Designing a minibinder against bacterial inosine-5'-monophosphate dehydrogenase

The target was a bacterial inosine-5'-monophosphate dehydrogenase, an enzyme of guanine nucleotide synthesis, and the sequence used may represent just one domain. Its site was a largely helical surface that mixed nonpolar side chains with polar and charged ones.

Target sequence: MVVQDVMSTGVVTARRNDTVRSVVIKMLSRHCGAVPVVEDGDRLIGMVTLRDVLLPLYPNYGEYIHDNVHSRDFVEMEEGYADVLQQRVEDVMSLNPLTVSPHAPVLEAASYMGLKNFRRIPVVEGGRLVGMVSVGDINRGLFFERGPVATSRQDVASFSRP

Starting binder sequence: NRLLRIFLRIVEEAFDELGPGASFASLLELVVRRIRRDIEDNMSPRDRERAYRELAENFLELLFYEYRRLKRRSGDDDDDFDEDEDDDQ

The two are predicted to dock like this:
Amino acid sequence: MVVQDVMSTGVVTARRNDTVRSVVIKMLSRHCGAVPVVEDGDRLIGMVTLRDVLLPLYPNYGEYIHDNVHSRDFVEMEEGYADVLQQRVEDVMSLNPLTVSPHAPVLEAASYMGLKNFRRIPVVEGGRLVGMVSVGDINRGLFFERGPVATSRQDVASFSRP
Amino acid sequence: NRLLRIFLRIVEEAFDELGPGASFASLLELVVRRIRRDIEDNMSPRDRERAYRELAENFLELLFYEYRRLKRRSGDDDDDFDEDEDDDQ
Repeated sequence: MVVQDVMSTGVVTARRNDTVRSVVIKMLSRHCGAVPVVEDGDRLIGMVTLRDVLLPLYPNYGEYIHDNVHSRDFVEMEEGYADVLQQRVEDVMSLNPLTVSPHAPVLEAASYMGLKNFRRIPVVEGGRLVGMVSVGDINRGLFFERGPVATSRQDVASFSRP
Repeated sequence: NRLLRIFLRIVEEAFDELGPGASFASLLELVVRRIRRDIEDNMSPRDRERAYRELAENFLELLFYEYRRLKRRSGDDDDDFDEDEDDDQ
């Protein structure tokens, strides 16, 4: 069983010039915490995670303001926070995300998920995003033979015998 | 929970059979094969469907937890699994 047998295709993506706000909307509407960033169609250039979006909004507040807090500094801080959702995806995205091949064994992807505590990994072939694989995709592939999106029919007899 | 007891028994027996140097990949393969066999041999068609639906929700998460626990109990010092980073990737 290889990654492409269980991966999700047609996944939600972002572009470098999208606003952070637009990515947050995609995350909420699709119930996902990680969105791949692509350009020129499907060339993967990065990832935006909930951590990437939330970290600029919630710095170590006590250390940030403890020395020079007065009315002017406070206003500047509020303006900075108000602008975070207006930033572009390229300003917050993670470069060099961990990826897997669609031809890799699912055990390889599962090992990365366990070792790095990742829930979703971009599936890339030749620099091009071909899908996303999640812990849930692998769980379903192991016990329902097919992931949510399959390109070819698989034998499901092992799941539905009797 | 009957399915959880079956899962834990199968995982422990498989780990003991493979030995304390067992890789996660070898444990995963053996556990998947054995839990499917147990479900098919011992459950009605309706109970099988329910069991598979439950495993499809959390099997890997449970297996990662049990593998790490069993490795620590056996004295194997492979501790770089999951430093409790909750990464959304």

All structures and binding effects described here were computed, and none was measured.

The starting binder, 89 residues long, met the target with its second, third and fourth helices and an acidic tail. Its Leu60 lay among the target's Ala110, Val135, Ile138 and Asn139, while its Ile35, Tyr52, Leu55 and Phe59 gathered around the target's Phe143. Each design was made from the running best, initially this starting binder, and compared with it. Mutations always refer to the binder.

Design 1. Carrying A56I/L60Y/D87Q, the binder was predicted to interact far more weakly than the running best. No reliable bound structure emerged. Previously, Ala56 had rested against the target's Arg140 and Phe144, Leu60 had occupied the hollow beside target Val135 and Ile138, and Asp87 in the tail had touched target Phe118. Enlarging two interface side chains may have caused crowding, but no single mutation could be blamed.

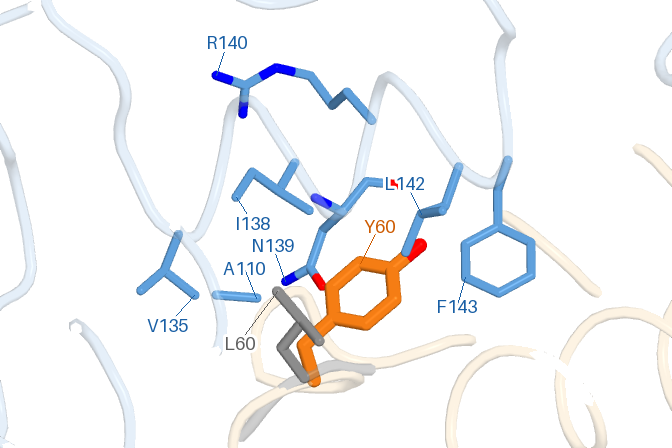
L60Y laid onto the earlier pose near target Ala110, Val135, Ile138 and Asn139, with the old side chain gray, the new one orange and target residues blue. Each close-up shows one of several predicted models, with close polar atoms joined by dashes; the text goes by what most predictions agree on, which may be fewer bonds.

Design 2. Q89R seemed not to matter for predicted binding. The terminal glutamine had lain against the target's Phe118, whereas arginine only grazed target Arg120. The original contact, at the end of a probably mobile tail, was apparently worth little.

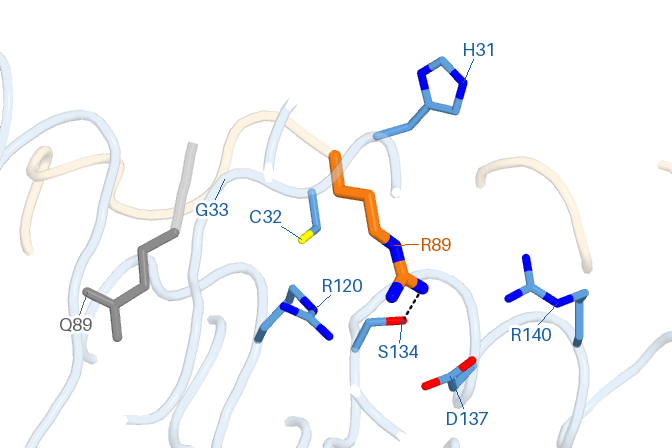
Q89R near target Arg120, with the old binder laid onto the new pose.

Design 3. The set L55M/E85R/D87V roughly matched the running best in predicted binding. Methionine, flexible and nonpolar, kept the contact that Leu55 had made from the third helix to the target's Phe143. In the tail, Val87 met target Ser94 in place of Phe118, and position 85, previously without a steady partner, brought a positive charge near target Arg51. That potential repulsion carried no evident net cost.

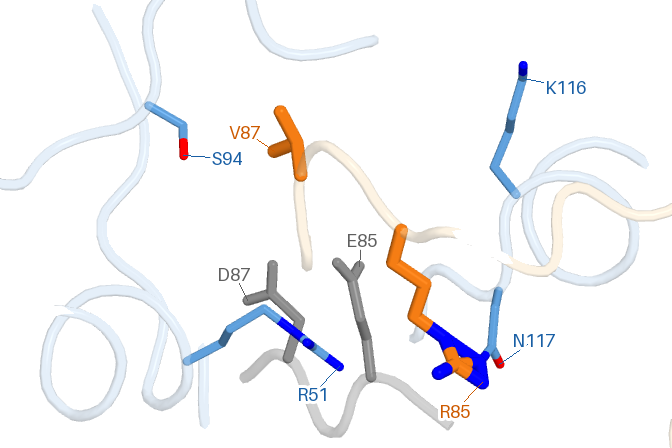
D87V and E85R with target Arg51, Ser94, Lys116 and Asn117, the old binder laid onto the new pose.

Design 4. With N58P/D82R/D86E in place, the binder was expected to bind much worse, and it could not be placed with confidence. Asn58 and Asp86 had only brushed the target's Asn139 and Arg51, respectively, and Asp82 had no lasting contact, so lost contacts explained little. Proline restricts the backbone and, just ahead of Phe59 and Leu60, might have displaced the fourth helix.

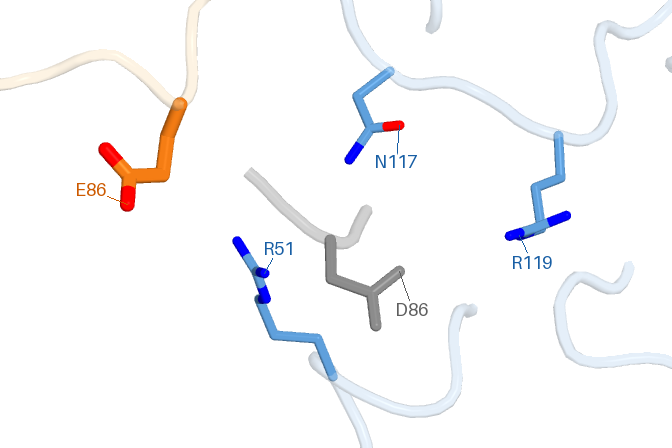
D86E laid onto the earlier pose, near target Arg51, Asn117 and Arg119.

Design 5. What L60F produced in the model was far weaker binding. Leucine had fitted among the target's Ala110, Val135, Ile138 and Asn139, with a backbone hydrogen bond to Asn139, but phenylalanine left no dependable binding arrangement. Since both side chains are hydrophobic, this single mutation suggested that the hollow could not accommodate a larger, rigid ring.

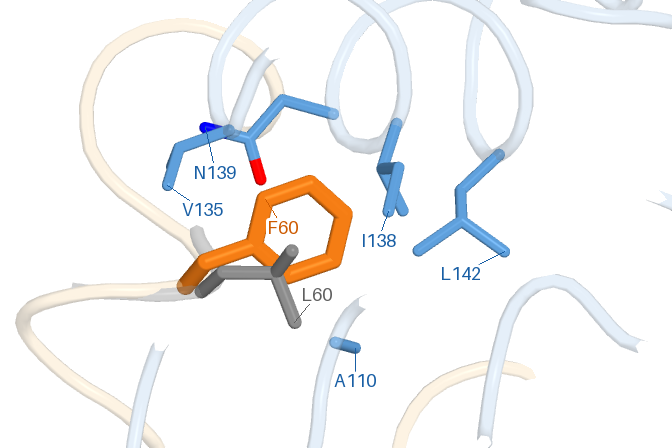
L60F laid onto the earlier pose among target Ala110, Val135, Ile138, Asn139 and Leu142.

Design 6. Predicted binding by the N58P/F64L/D82E variant trailed far behind that of the running best. No convincing complex formed. Phe64, in the fourth helix, had covered the target's Ala110 and Gly114, whose small size leaves room for a broad ring, and leucine may have covered them less well. However, the proline from design 4 was also present, along with a change at the noncontacting Asp82, so the cause remained open.

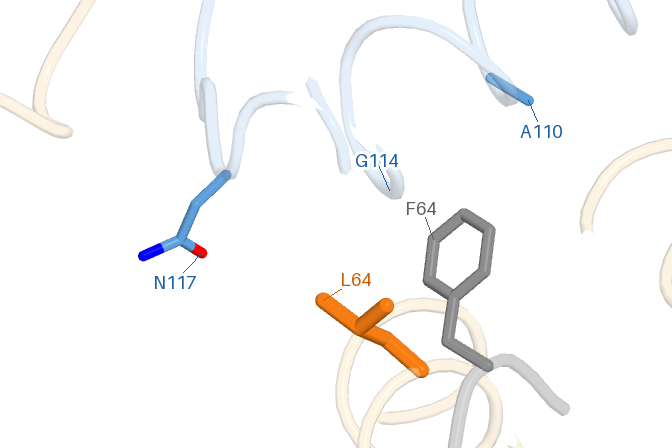
F64L beside target Ala110, Gly114 and Asn117.

Design 7. Carrying F59S, the binder formed a much weaker predicted interaction than the running best. Phe59 had pressed against the target's Leu142 and Phe143 from the start of the fourth helix, and with serine the model found no trustworthy placement. A small polar side chain presumably could not bury this hydrophobic pair.

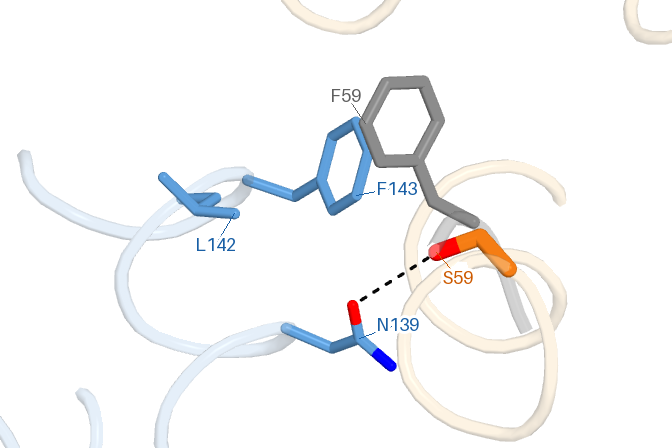
F59S beside target Asn139, Leu142 and Phe143.

Design 8. L28Y/R48L/E61R seemed to hurt predicted binding severely, leaving the bound position uncertain. Leu28, in the second helix, had contacted the target's Leu107, and Arg48 had skimmed target Pro162. Glu61 had lain on target Val135 and hydrogen-bonded to Asn139. Extra bulk at 28 and charge reversal at 61 were both plausible causes, but neither was tested alone.

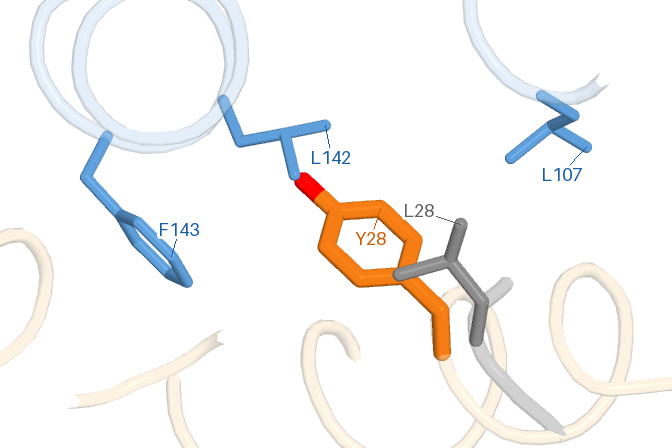
L28Y laid onto the earlier pose, near target Leu107, Leu142 and Phe143.

Design 9. R36H outperformed the running best in predicted binding. From the second helix, Arg36 had hydrogen-bonded to the backbone of the target's Leu142. Histidine preserved that bond and also settled against target Phe143. Its compact polar ring probably suited a spot where an exposed backbone adjoined an aromatic side chain. This design became the running best.

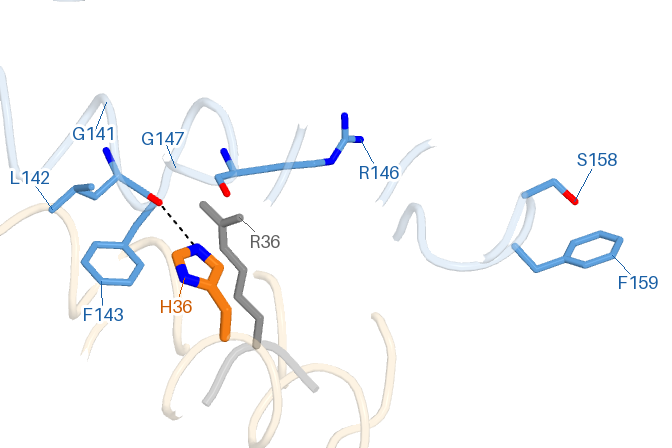
R36H near target Gly141, Leu142, Phe143 and Arg146.

Design 10. With H36F/D82G/D88E in place, the binder was expected to bind worse. Phe36 contacted the target's Leu142, Phe143 and Phe159, but could not make histidine's hydrogen bond. The binder's Val32 also lost target Leu142, although its Phe64 gained target Val135. In the tail, position 82 remained unengaged and position 88 still made only glancing contacts. The lost hydrogen bond was a likely cause, though it was not isolated, and His36 stayed.

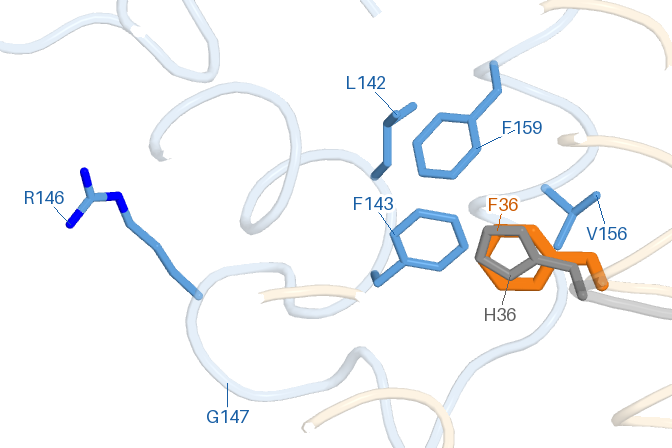
H36F near target Leu142, Phe143 and Phe159.

Design 11. What A56S produced was essentially unaltered predicted binding. Alanine in the third helix had touched the target's Arg140 and Phe144, and serine retained only Arg140. Either small side chain apparently sufficed, and the running best kept alanine.

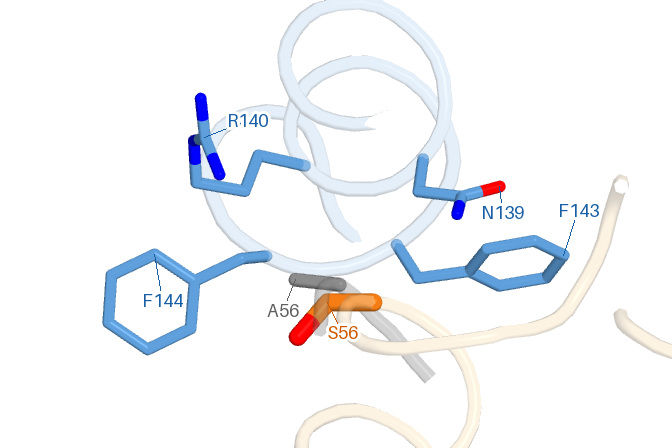
A56S near target Asn139, Arg140, Phe143 and Phe144.

Design 12. Computed binding by the D80G variant resembled that of the running best. Asp80 in the tail had made only a faint contact with the target's Leu115, and glycine made no steady one. There was probably little to lose.

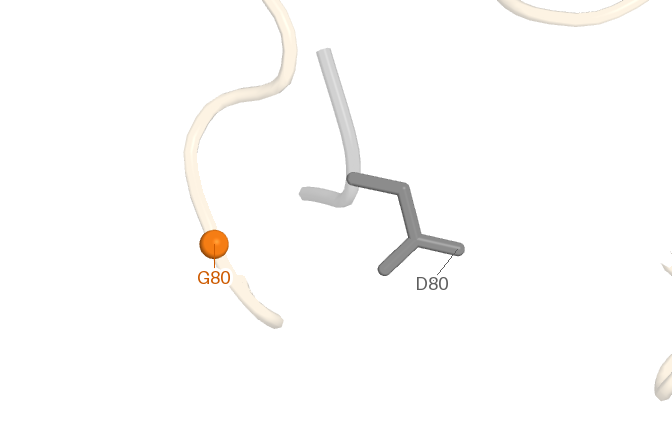
D80G with the old binder laid onto the new pose, and no target residue close enough to draw.

Design 13. Carrying R72K, the binder formed a predicted interaction on a par with that of the running best. This exchange in the fourth helix conserved the positive charge, and neither side chain engaged the target.

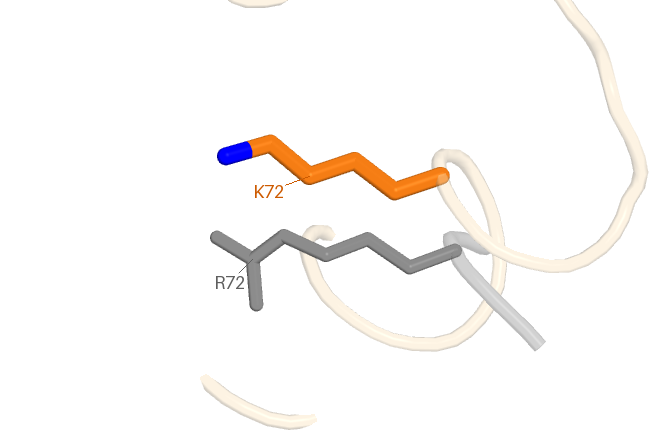
R72K, with no target residue near enough to show.

Design 14. L28G/A56S/D87W seemed to help predicted binding. Gly28 barely reached the target's Leu107, against which leucine had rested, and the binder shifted its seating. The binder's Ala25 now met Leu107, and its Phe24 and Phe64 both gained contact with target Ala110, while its Glu61 left target Val135. Ser56 again kept Arg140 but not Phe144, and position 87 traded light contacts with target Asn117 and Arg119 for equally light ones with Arg51 and His66. Removing bulk at 28 may have let the second helix settle closer. A56S alone had been neutral, but the other two mutations were never separated, so the credit belonged to the set. All three were carried forward in the new running best.

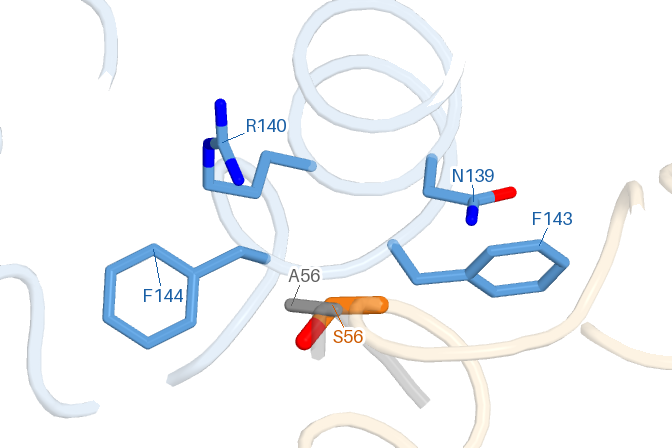
A56S beside target Asn139, Arg140, Phe143 and Phe144.

Design 15. The set S26T/D79G/D80G stood level with the running best in predicted binding. Positions 26, in the second helix, and 79, in the tail, had no steady target partners before or after. Asp80 had come to rest on the target's Leu115, but glycine gave up that contact without apparent penalty, again suggesting that it was dispensable.

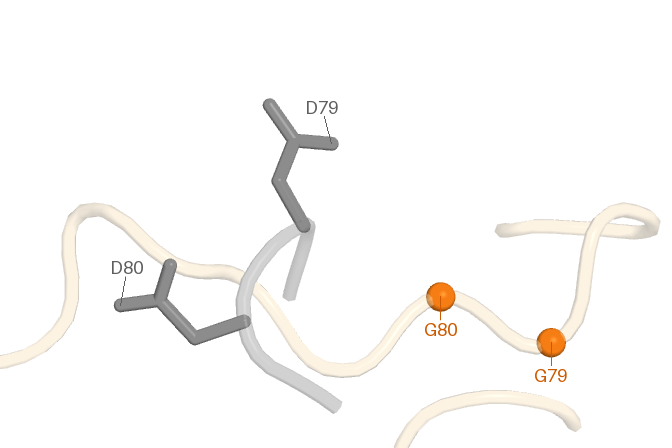
D79G and D80G with the old binder laid onto the new pose, and no target residue within drawing range.

Design 16. With S26T/R33K/E61D in place, the binder was expected to bind about the same. Positions 26 and 33 stayed clear of the target. In the running best, Glu61 formed a salt bridge with target Arg119 and a hydrogen bond to Asn139, and the shorter aspartate kept only the salt bridge. New backbone hydrogen bonds, from binder Glu57 to target Asn139 and from binder Asp82 to target Leu115, may have compensated.

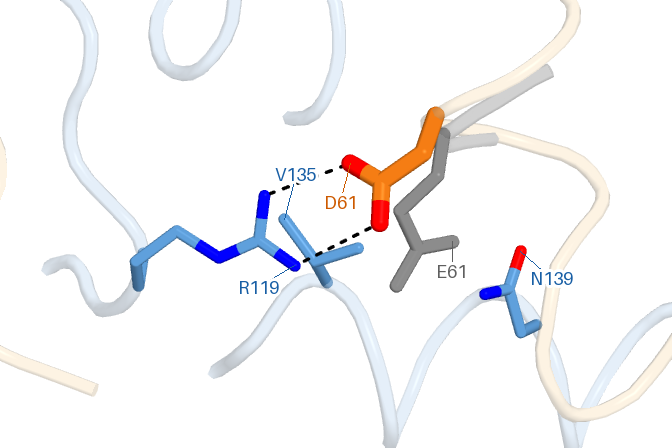
E61D with target Arg119, Val135 and Asn139.

Design 17. What I6T/A22V/R46E produced was no appreciable change in modelled binding. These positions, in the first helix, a loop and the third helix, lacked steady target contacts throughout, which probably explained why even a charge reversal was tolerated.

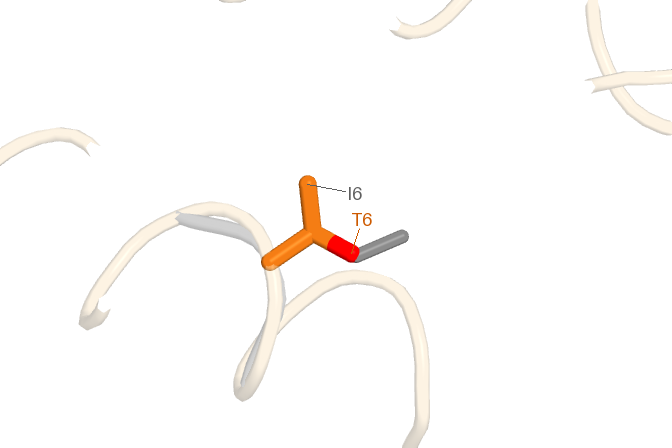
I6T with the old binder laid onto the new pose, and no target residue close enough to appear.

Design 18. Predicted binding by the L60N variant fell far short of that of the running best. Leucine had still filled the hollow formed by the target's Ala110, Val135, Ile138 and Asn139, whereas asparagine gave no credible complex. Asparagine is fairly close to leucine in size, but burying its amide among mostly nonpolar groups is costly. Together with L60F, this suggested that the hollow selected for both shape and hydrophobicity.

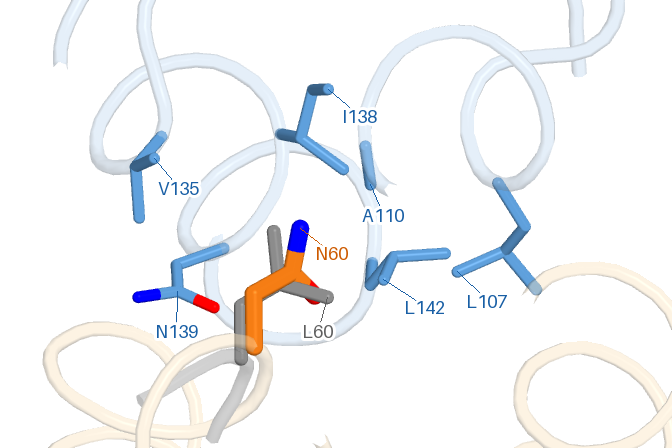
L60N laid onto the earlier pose among target Ala110, Val135, Ile138 and Asn139.

The best overall was design 14, which differed from the start by L28G/R36H/A56S/D87W. It was predicted to bind far better than the starting binder, with a confidently modelled interface.

Final binder sequence: NRLLRIFLRIVEEAFDELGPGASFASLGELVVRRIHRDIEDNMSPRDRERAYRELSENFLELLFYEYRRLKRRSGDDDDDFDEDEDWDQ

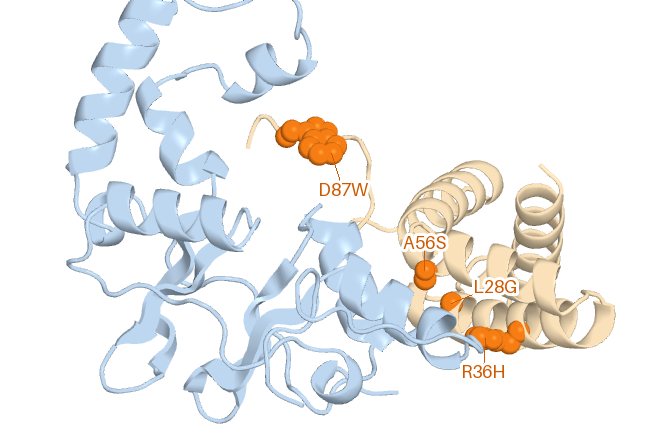
The final complex, with the target pale blue, the binder pale orange and the side chains that differ from the start as orange spheres.

For this target, the predictions favored a hydrophobic center with polar contacts at its edges. The clearest requirements were the binder's Leu60, in the hollow by target Val135 and Ile138, and a large nonpolar side chain at 59, here phenylalanine, against target Leu142 and Phe143. The binder's Val32, Ile35, Tyr52 and Leu55 completed the cover over that pair. At 36, the predictions preferred histidine, which combined ring contact with a hydrogen bond to the target backbone.

The best model also placed the binder's Phe24 and Phe64 over target Ala110, and its Ala25 and Glu29 against target Leu107. Small residues at 28 and 56 suited this arrangement, as did an acidic residue at 61 facing target Arg119. The tail reached target Leu115 and Lys116 through Phe81 and Glu85, but several tail substitutions made little difference.

The predictions argued most firmly against an aromatic or polar replacement at 60 and a small polar one at 59. On less certain evidence from combined mutations, they also discouraged proline at 58, added bulk at 28 or 56, a positive charge at 61, and loss of the ring at 64 or the hydrogen bond at 36.